A leucine on one of the target's helices sits in the middle of this site, an oily side chain surrounded by lysines, an aspartate and an asparagine, with a loop tyrosine off to one side. The target is an arsenate reductase (glutaredoxin) from a Bacteroidales bacterium, and the design facing it is a 63-residue minibinder. All structures and binding effects here are computed rather than measured, and they could be mistaken.

The target sequence: MLKIYHNTRCKKSRAALLFLEQKGIDFQVIDYIKSSITKDDVQVILLKMNAKAEELLRTQEPEFKKHCKGLSFTQPEWIRLICENPQMLKRPIVVGKYKAVIADPPEKILEVL

The starting binder: QSVKELLVKLINIIKEVKEARKSGSSEVESKKEEAMRLAIEIMEEYGTDEIKEKLIELIQLIR

Computed backbone of the complex, before any changes:
Amino acid sequence: MLKIYHNTRCKKSRAALLFLEQKGIDFQVIDYIKSSITKDDVQVILLKMNAKAEELLRTQEPEFKKHCKGLSFTQPEWIRLICENPQMLKRPIVVGKYKAVIADPPEKILEVL
Amino acid sequence: QSVKELLVKLINIIKEVKEARKSGSSEVESKKEEAMRLAIEIMEEYGTDEIKEKLIELIQLIR
Repeated sequence: MLKIYHNTRCKKSRAALLFLEQKGIDFQVIDYIKSSITKDDVQVILLKMNAKAEELLRTQEPEFKKHCKGLSFTQPEWIRLICENPQMLKRPIVVGKYKAVIADPPEKILEVL
Repeated sequence: QSVKELLVKLINIIKEVKEARKSGSSEVESKKEEAMRLAIEIMEEYGTDEIKEKLIELIQLIR
């Protein structure tokens, strides 16, 4: 069963949900702002996406610009920053068994299947 | 199988990816997929914080 990390205020997140529904794909929605995101969750995303933590960041967020822009952090430090500031996490993220993607455009979800 | 044996196996597959890239082999993508599947299996079975951190680092070598 796919997981989708979703923010209801995000147009891209709603587009990914519509794509999943139209394809008849089973999925679990995770509202990571409301329910928090753990270090474990972020590590799974990074491994399955084969990505560095910086690639998960919304660099236009005020908190990123204020505290993070131009600085270098270790991967564990970036992961902690994401967990403490979940609004900086790119969305939507779709996580399958072996792969994860930022589902923008929504067709990237097909790579996870 | 111990986690050490599985990590050595993963490292060897990563080396095979690097060698396949040097030689222009058509097997590069299948070997990358093999490495990813093993990394996730290790994470699911043995996934301490230290092992997950190592797995994330290792798999980036074949990005």

That central leucine is the target's Leu47, and the binder's second and third helices cover it with Ile40, Met43, Leu55, Ile56 and Ile59. At one edge, the binder's Asp49, Lys52 and Glu53 pair with the target's charged Lys39 and Asp40. At another, the binder's C-terminal end meets the target's Asn50, while its Arg37 rests against the target's Tyr98. Each variant is built on the running best and compared with it, beginning with this design.

With Met43 to Gln, Glu53 to Asn and Arg63 to Glu, the binder's predicted hold on the target loosens sharply. Met43 touches the target's Val44 and Leu47, whereas the glutamine reaches only Leu47. Position 53 gives up its salt bridge to Lys39 and turns up beside Tyr98, because the binder now sits differently. Arg63 loses its hydrogen bond to the Asn50 backbone and its salt bridge to Glu55, and the glutamate lands near the target's Asp40, a like charge. Any of these losses could matter.

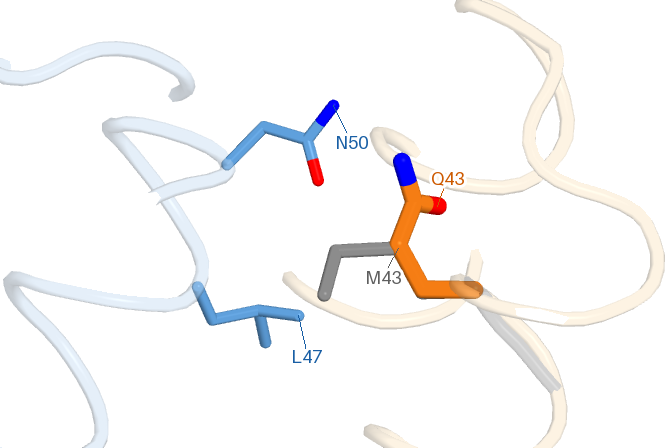
Met43 to Gln near the target's Leu47 and Asn50, with the old binder laid onto the new pose and the old side chain in gray, the new one in orange and target residues in blue. Dashes in these pictures mark polar contacts in a single prediction; the text goes by what most predictions agree on, which may be fewer bonds.

Versus the running best, the variant with Arg37 to Leu, Lys52 to Leu and Gln60 to Glu is predicted to be a far weaker binder. Again the binding position shifts. Residue 37 moves from the target's Tyr98 to Pro76, and residue 52 trades its salt bridge with Asp40 for contact with Leu47. Glu60 finds no lasting partner, where the glutamine hydrogen-bonds to Asn50 and Ala51. Polar contacts are directional, so removing several may leave little to fix the binder's orientation.

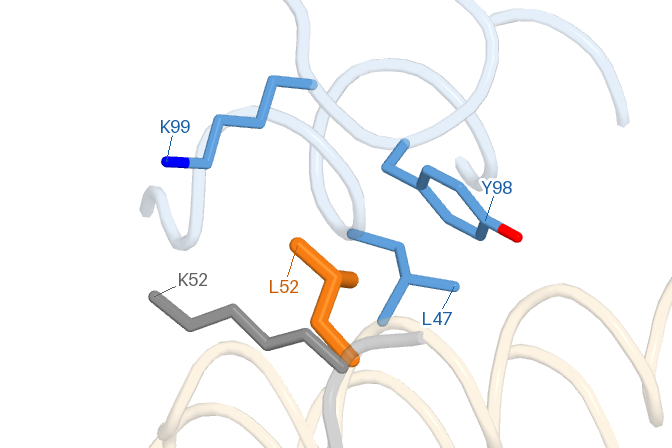
Lys52 to Leu with the target's Leu47, Tyr98 and Lys99, the old binder laid onto the new pose.

Once Lys52 to Asp is made alone, the modelled interaction with the target is undermined. The lysine pairs with the target's Asp40 and leans on Gln43, while the aspartate sets one negative charge beside another. The binder's Ile40 and Leu55 also slip off Leu47, although its Ala39 gains contact there. Turning an attraction into a repulsion is the likeliest cause.

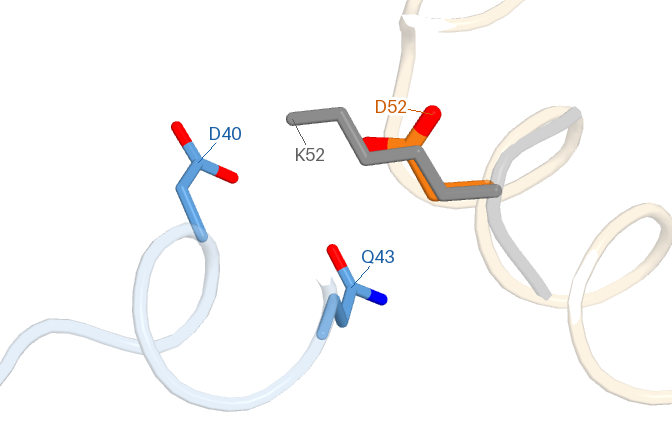
Lys52 to Asp beside the target's Asp40 and Gln43.

With Ile40 to His, the binder's hold is predicted to loosen. The isoleucine spans the target's Leu47, Lys48 and Tyr98. The histidine, in a rearranged complex, touches Leu47 and Gln43 and hydrogen-bonds to the Gln43 backbone. A flat, polar ring probably fits poorly among the carbon surfaces that a branched side chain covers, and the new bond does not appear to compensate.

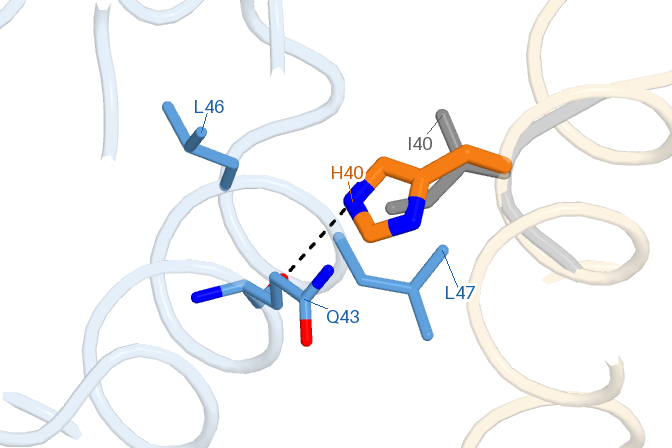
Ile40 to His with the target's Gln43, Leu46 and Leu47, the old binder laid onto the new pose.

Against the running best, the variant with Arg37 to Lys, Met43 to Lys and Glu53 to Gln is expected to bind much more weakly. Lys37 stays on the target's Tyr98. Lys43 keeps Val44 and gains a salt bridge to Asp40, but leaves Leu47, as does the binder's Leu55. Gln53 only grazes the target, and its bridge to Lys39 is gone. Despite some new contacts from the binder's Met36 and Lys52, the central leucine has less cover, which may be part of the cost.

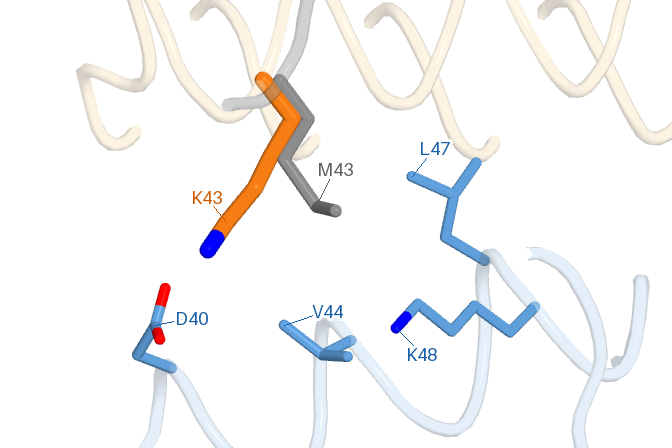
Met43 to Lys among the target's Asp40, Val44, Leu47 and Lys48.

Once Ile59 to Lys is made, the computed interaction is severely undermined. The contacts look much the same: both residues touch the target's Leu47 and Asn50, and the lysine hydrogen-bonds to the Leu47 backbone in place of the earlier bond to Asn50. A plausible reading is that a long, charged side chain is expensive to tuck against a hydrophobic patch, with no acid there to pair with it.

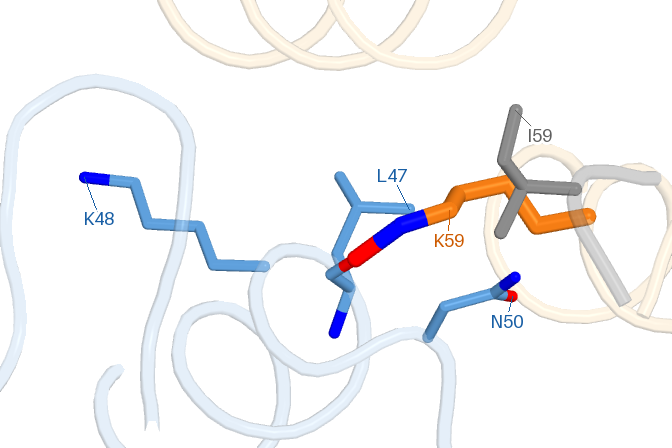
Ile59 to Lys next to the target's Leu47, Lys48 and Asn50.

With Arg37 to Leu by itself, the predicted hold loosens greatly. Leucine still touches the target's Tyr98, but the binder's Ile40 and Leu55 lose Leu47, so the effect spreads into the middle of the interface. Arginine ends in a flat group that can lie against an aromatic ring. The shorter, branched leucine may be unable to meet the tyrosine without moving the helix.

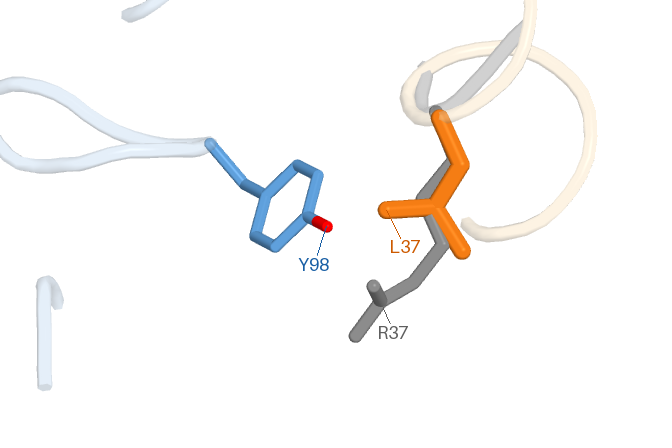
Arg37 to Leu against the target's Tyr98.

Compared with the running best, the Ile59 to Thr variant is predicted to be the stronger binder. Threonine keeps the contact with the target's Leu47 and the backbone hydrogen bond to Asn50, but no longer presses against that asparagine. No contact is gained, so the explanation is tentative. Threonine is branched like isoleucine, yet smaller and partly polar, which may suit the border between a leucine and an asparagine without lysine's length or charge. This variant becomes the running best, and Thr59 is carried forward.

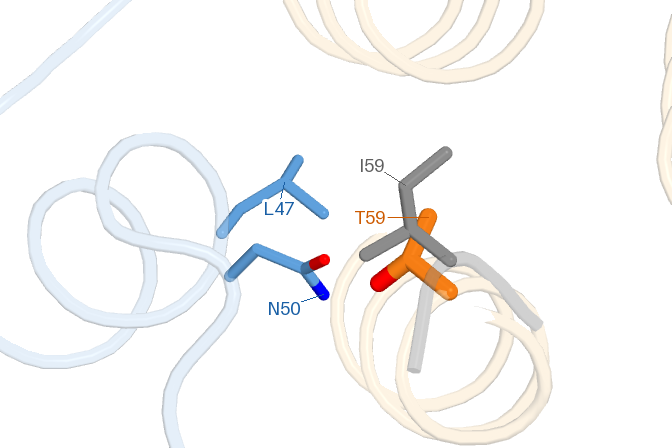
Ile59 to Thr beside the target's Leu47 and Asn50.

Once Ile40 to Gln, Glu41 to Val and Glu44 to Tyr are made, the predicted interaction is badly undermined. In the running best, Ile40 covers the target's Leu47, Lys48 and Tyr98, Glu41 hydrogen-bonds to Tyr98, and Glu44 pairs with Lys97. The variant has no reliable placement on the target, so its contacts cannot be read. Swapping a hydrophobic residue for a polar one while removing both acids plausibly spoils this whole flank.

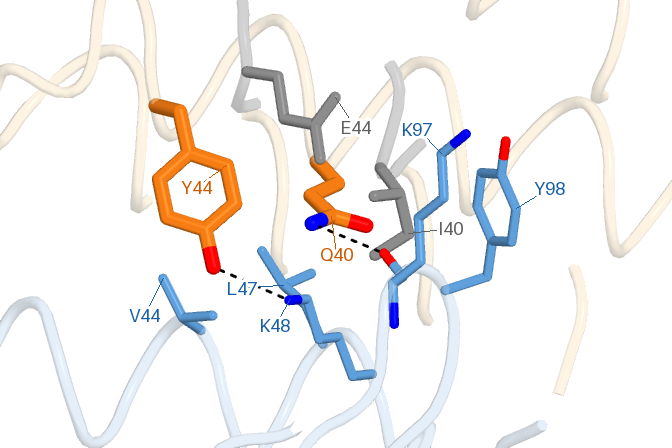
Ile40 to Gln and Glu44 to Tyr, with the target's Val44, Leu47, Lys48, Lys97 and Tyr98.

With Glu34 to Lys, Glu41 to Asp and Leu58 to Asn, the modelled hold is essentially unchanged. Positions 34 and 58 have no lasting contact with the target before or after. The shorter Asp41 keeps the hydrogen bond to the target's Tyr98 and also nestles against it, suggesting that either acid can serve here. The running best stays as it is.

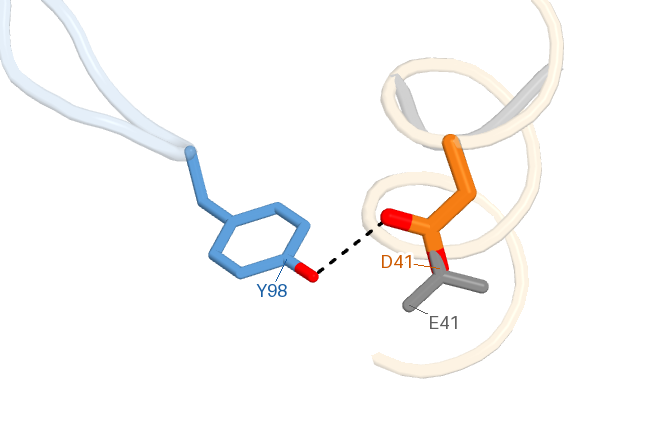
Glu41 to Asp at the target's Tyr98.

Versus the running best, the variant with Arg37 to Ile, Lys52 to His and Arg63 to Tyr is computed to be a much weaker binder. Ile37 still touches the target's Tyr98, but the binder's Glu41 loses its hydrogen bond there. His52 hydrogen-bonds to Gln43 and touches Asp40 without forming a salt bridge. Tyr63 rests on Asn50, lacking arginine's bond to that backbone and its bridge to Glu55. Neutral contacts seem poor replacements for these charge pairs, though the branched residue at 37 could also contribute.

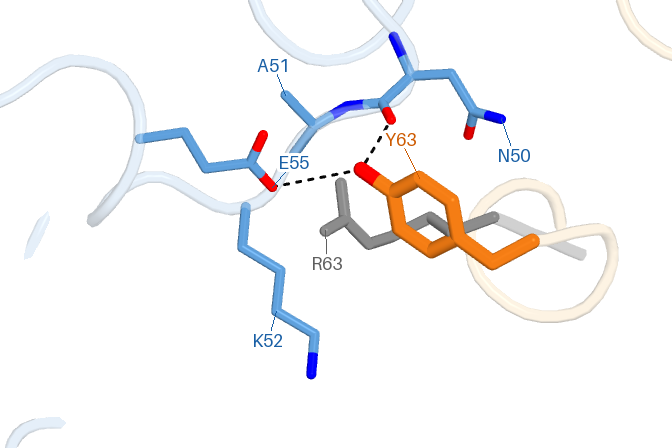
Arg63 to Tyr near the target's Asn50, Ala51, Lys52 and Glu55.

Once Ile40 to Val, Glu41 to Asp and Asp49 to Ser are made, the predicted interaction is strengthened. Valine keeps the target's Lys48 and Tyr98 while letting go of Leu47, and Asp41 again both touches Tyr98 and hydrogen-bonds to it. Ser49 replaces a salt bridge to Lys39 with a hydrogen bond, and adds a backbone bond to Gln43. Elsewhere, the binder's Glu33 gains a bridge to Lys99 as its Glu53 loses one to Lys39. Smaller side chains may let the helices settle more comfortably, but no single substitution can be credited. All three are carried into the new running best.

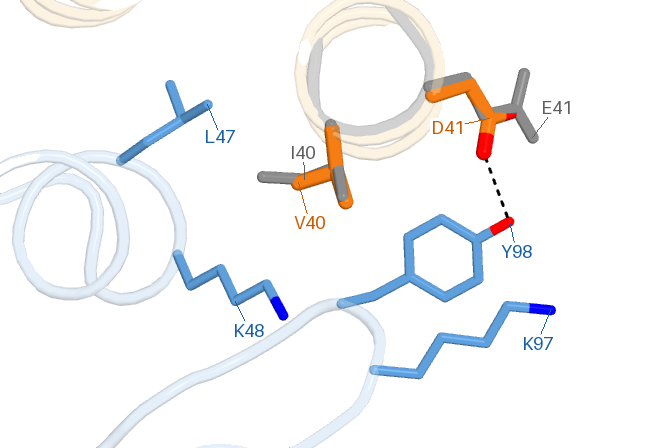
Ile40 to Val and Glu41 to Asp, with the target's Leu47, Lys48, Lys97 and Tyr98.

With Val40 to Leu, Met43 to Tyr and Lys52 to Gln, the expected hold loosens drastically. Leu40 regains the target's Leu47, and Tyr43 keeps Val44 and Leu47 while adding hydrogen bonds to Asp40. But Gln52 merely brushes Asp40 and Gln43, with no salt bridge. The binder's Asp41 also leaves Tyr98, and its Ser49 loses the bond to Gln43. Extra bulk in the middle may pry the edges away, on top of the lost charge pair.

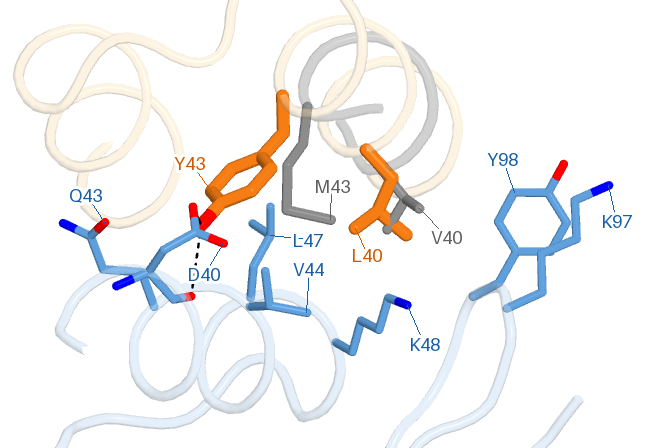
Val40 to Leu and Met43 to Tyr, facing the target's Asp40, Gln43, Val44, Leu47, Lys48 and Tyr98.

Next to the running best, the Arg37 to Tyr variant is predicted to be about an equally good binder. Tyrosine lies against the target's Tyr98, as arginine does. A positive charge therefore seems dispensable here. What these two share, and leucine lacks, is a long reach and a flat group with a polar tip. Arg37 is retained.

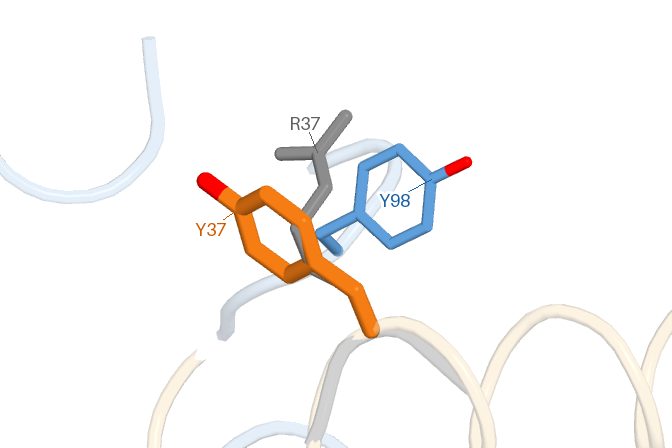
Arg37 to Tyr against the target's Tyr98.

Once Arg37 to Phe, Val40 to Phe and Arg63 to Tyr are made, the modelled interaction is heavily undermined. No dependable arrangement of the complex emerges, so only the old contacts offer clues. Arg37 and Val40 both meet the target's Tyr98, where two added rings could be crowded, and tyrosine cannot reproduce the salt bridge from Arg63 to the target's Glu55.

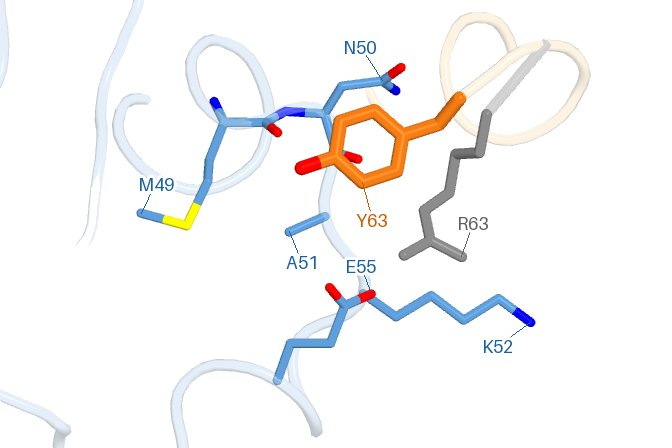
Arg63 to Tyr by the target's Met49, Asn50, Ala51, Lys52 and Glu55, with the variant laid onto the earlier design's pose.

With Ser49 to Trp, the predicted hold is about the same. The hydrogen bond to the target's Lys39 goes, the backbone bond to Gln43 stays, and the large ring spreads over Lys39, Gln43 and Ile79. This edge apparently has room to spare, and the added surface may simply offset the lost bond. Ser49 stays.

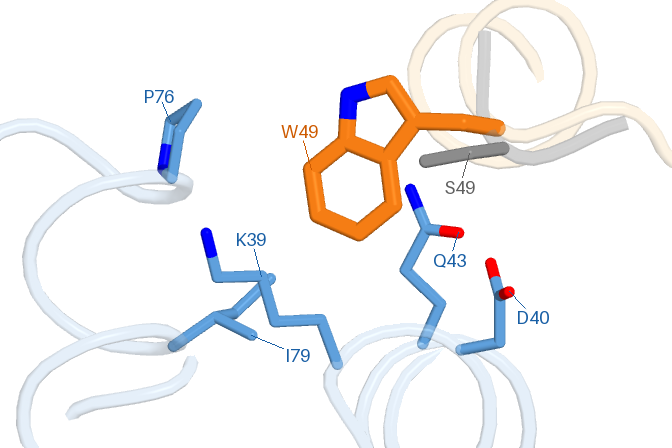
Ser49 to Trp among the target's Lys39, Asp40, Gln43, Pro76 and Ile79.

Versus the running best, the Glu33 to Ser variant is expected to bind about equally well. The salt bridge to the target's Lys99 disappears, and serine finds no regular partner. A charge pair on the rim, where water competes for both side chains, probably contributes little. Glu33 is kept.

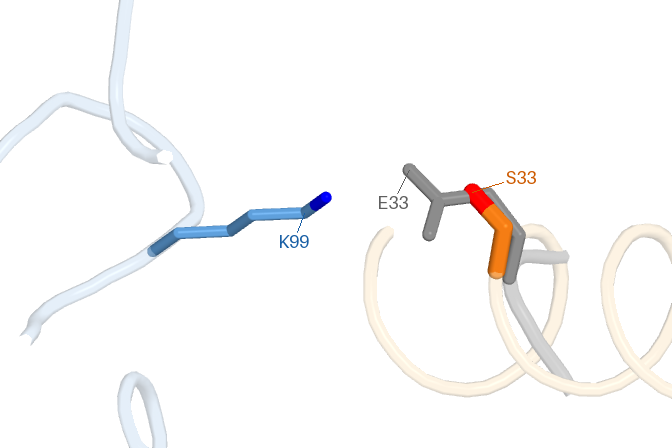
Glu33 to Ser near the target's Lys99.

The best design overall carries Ile40 to Val, Glu41 to Asp, Asp49 to Ser and Ile59 to Thr. It is predicted to bind better than the starting design, and its interface is modelled with confidence.

Its sequence: QSVKELLVKLINIIKEVKEARKSGSSEVESKKEEAMRLAVDIMEEYGTSEIKEKLIELTQLIR

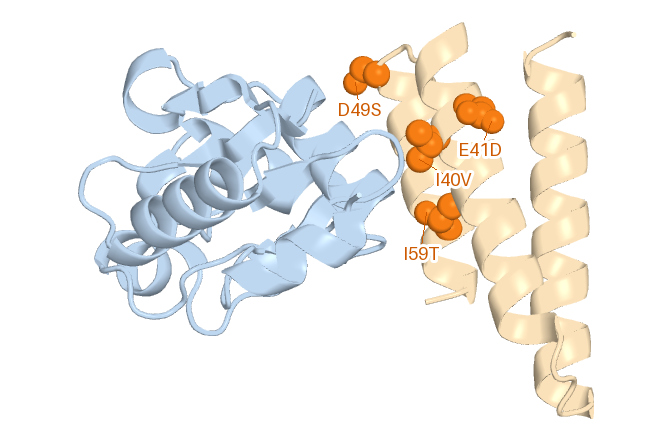
The whole final complex, with the target in pale blue, the binder in pale orange and the side chains that differ from the start as orange spheres.

The predictions favor a binder that covers the target's Leu47 with uncharged, moderately sized side chains: Met43, Leu55 and Ile56, with a compact threonine at 59. Toward the target's Tyr98, they favor a branched hydrophobic residue such as valine at 40, an acid at 41, and arginine or tyrosine at 37. Around this center, the binder's Lys52 pairs with the target's Asp40, and its Gln60 and Arg63 engage the loop at Asn50 and Ala51, with Arg63 also reaching Glu55. Those two residues and Met43 are only ever changed alongside others, so their individual worth is less certain. Positions 33 and 49 look forgiving.

The predictions disfavor lysine at 59, an acid at 52, histidine at 40 and leucine at 37, as well as combinations that add bulk to the center while stripping charge pairs from its edges. On this target, a well-fitted side chain appears to count for more than an extra contact.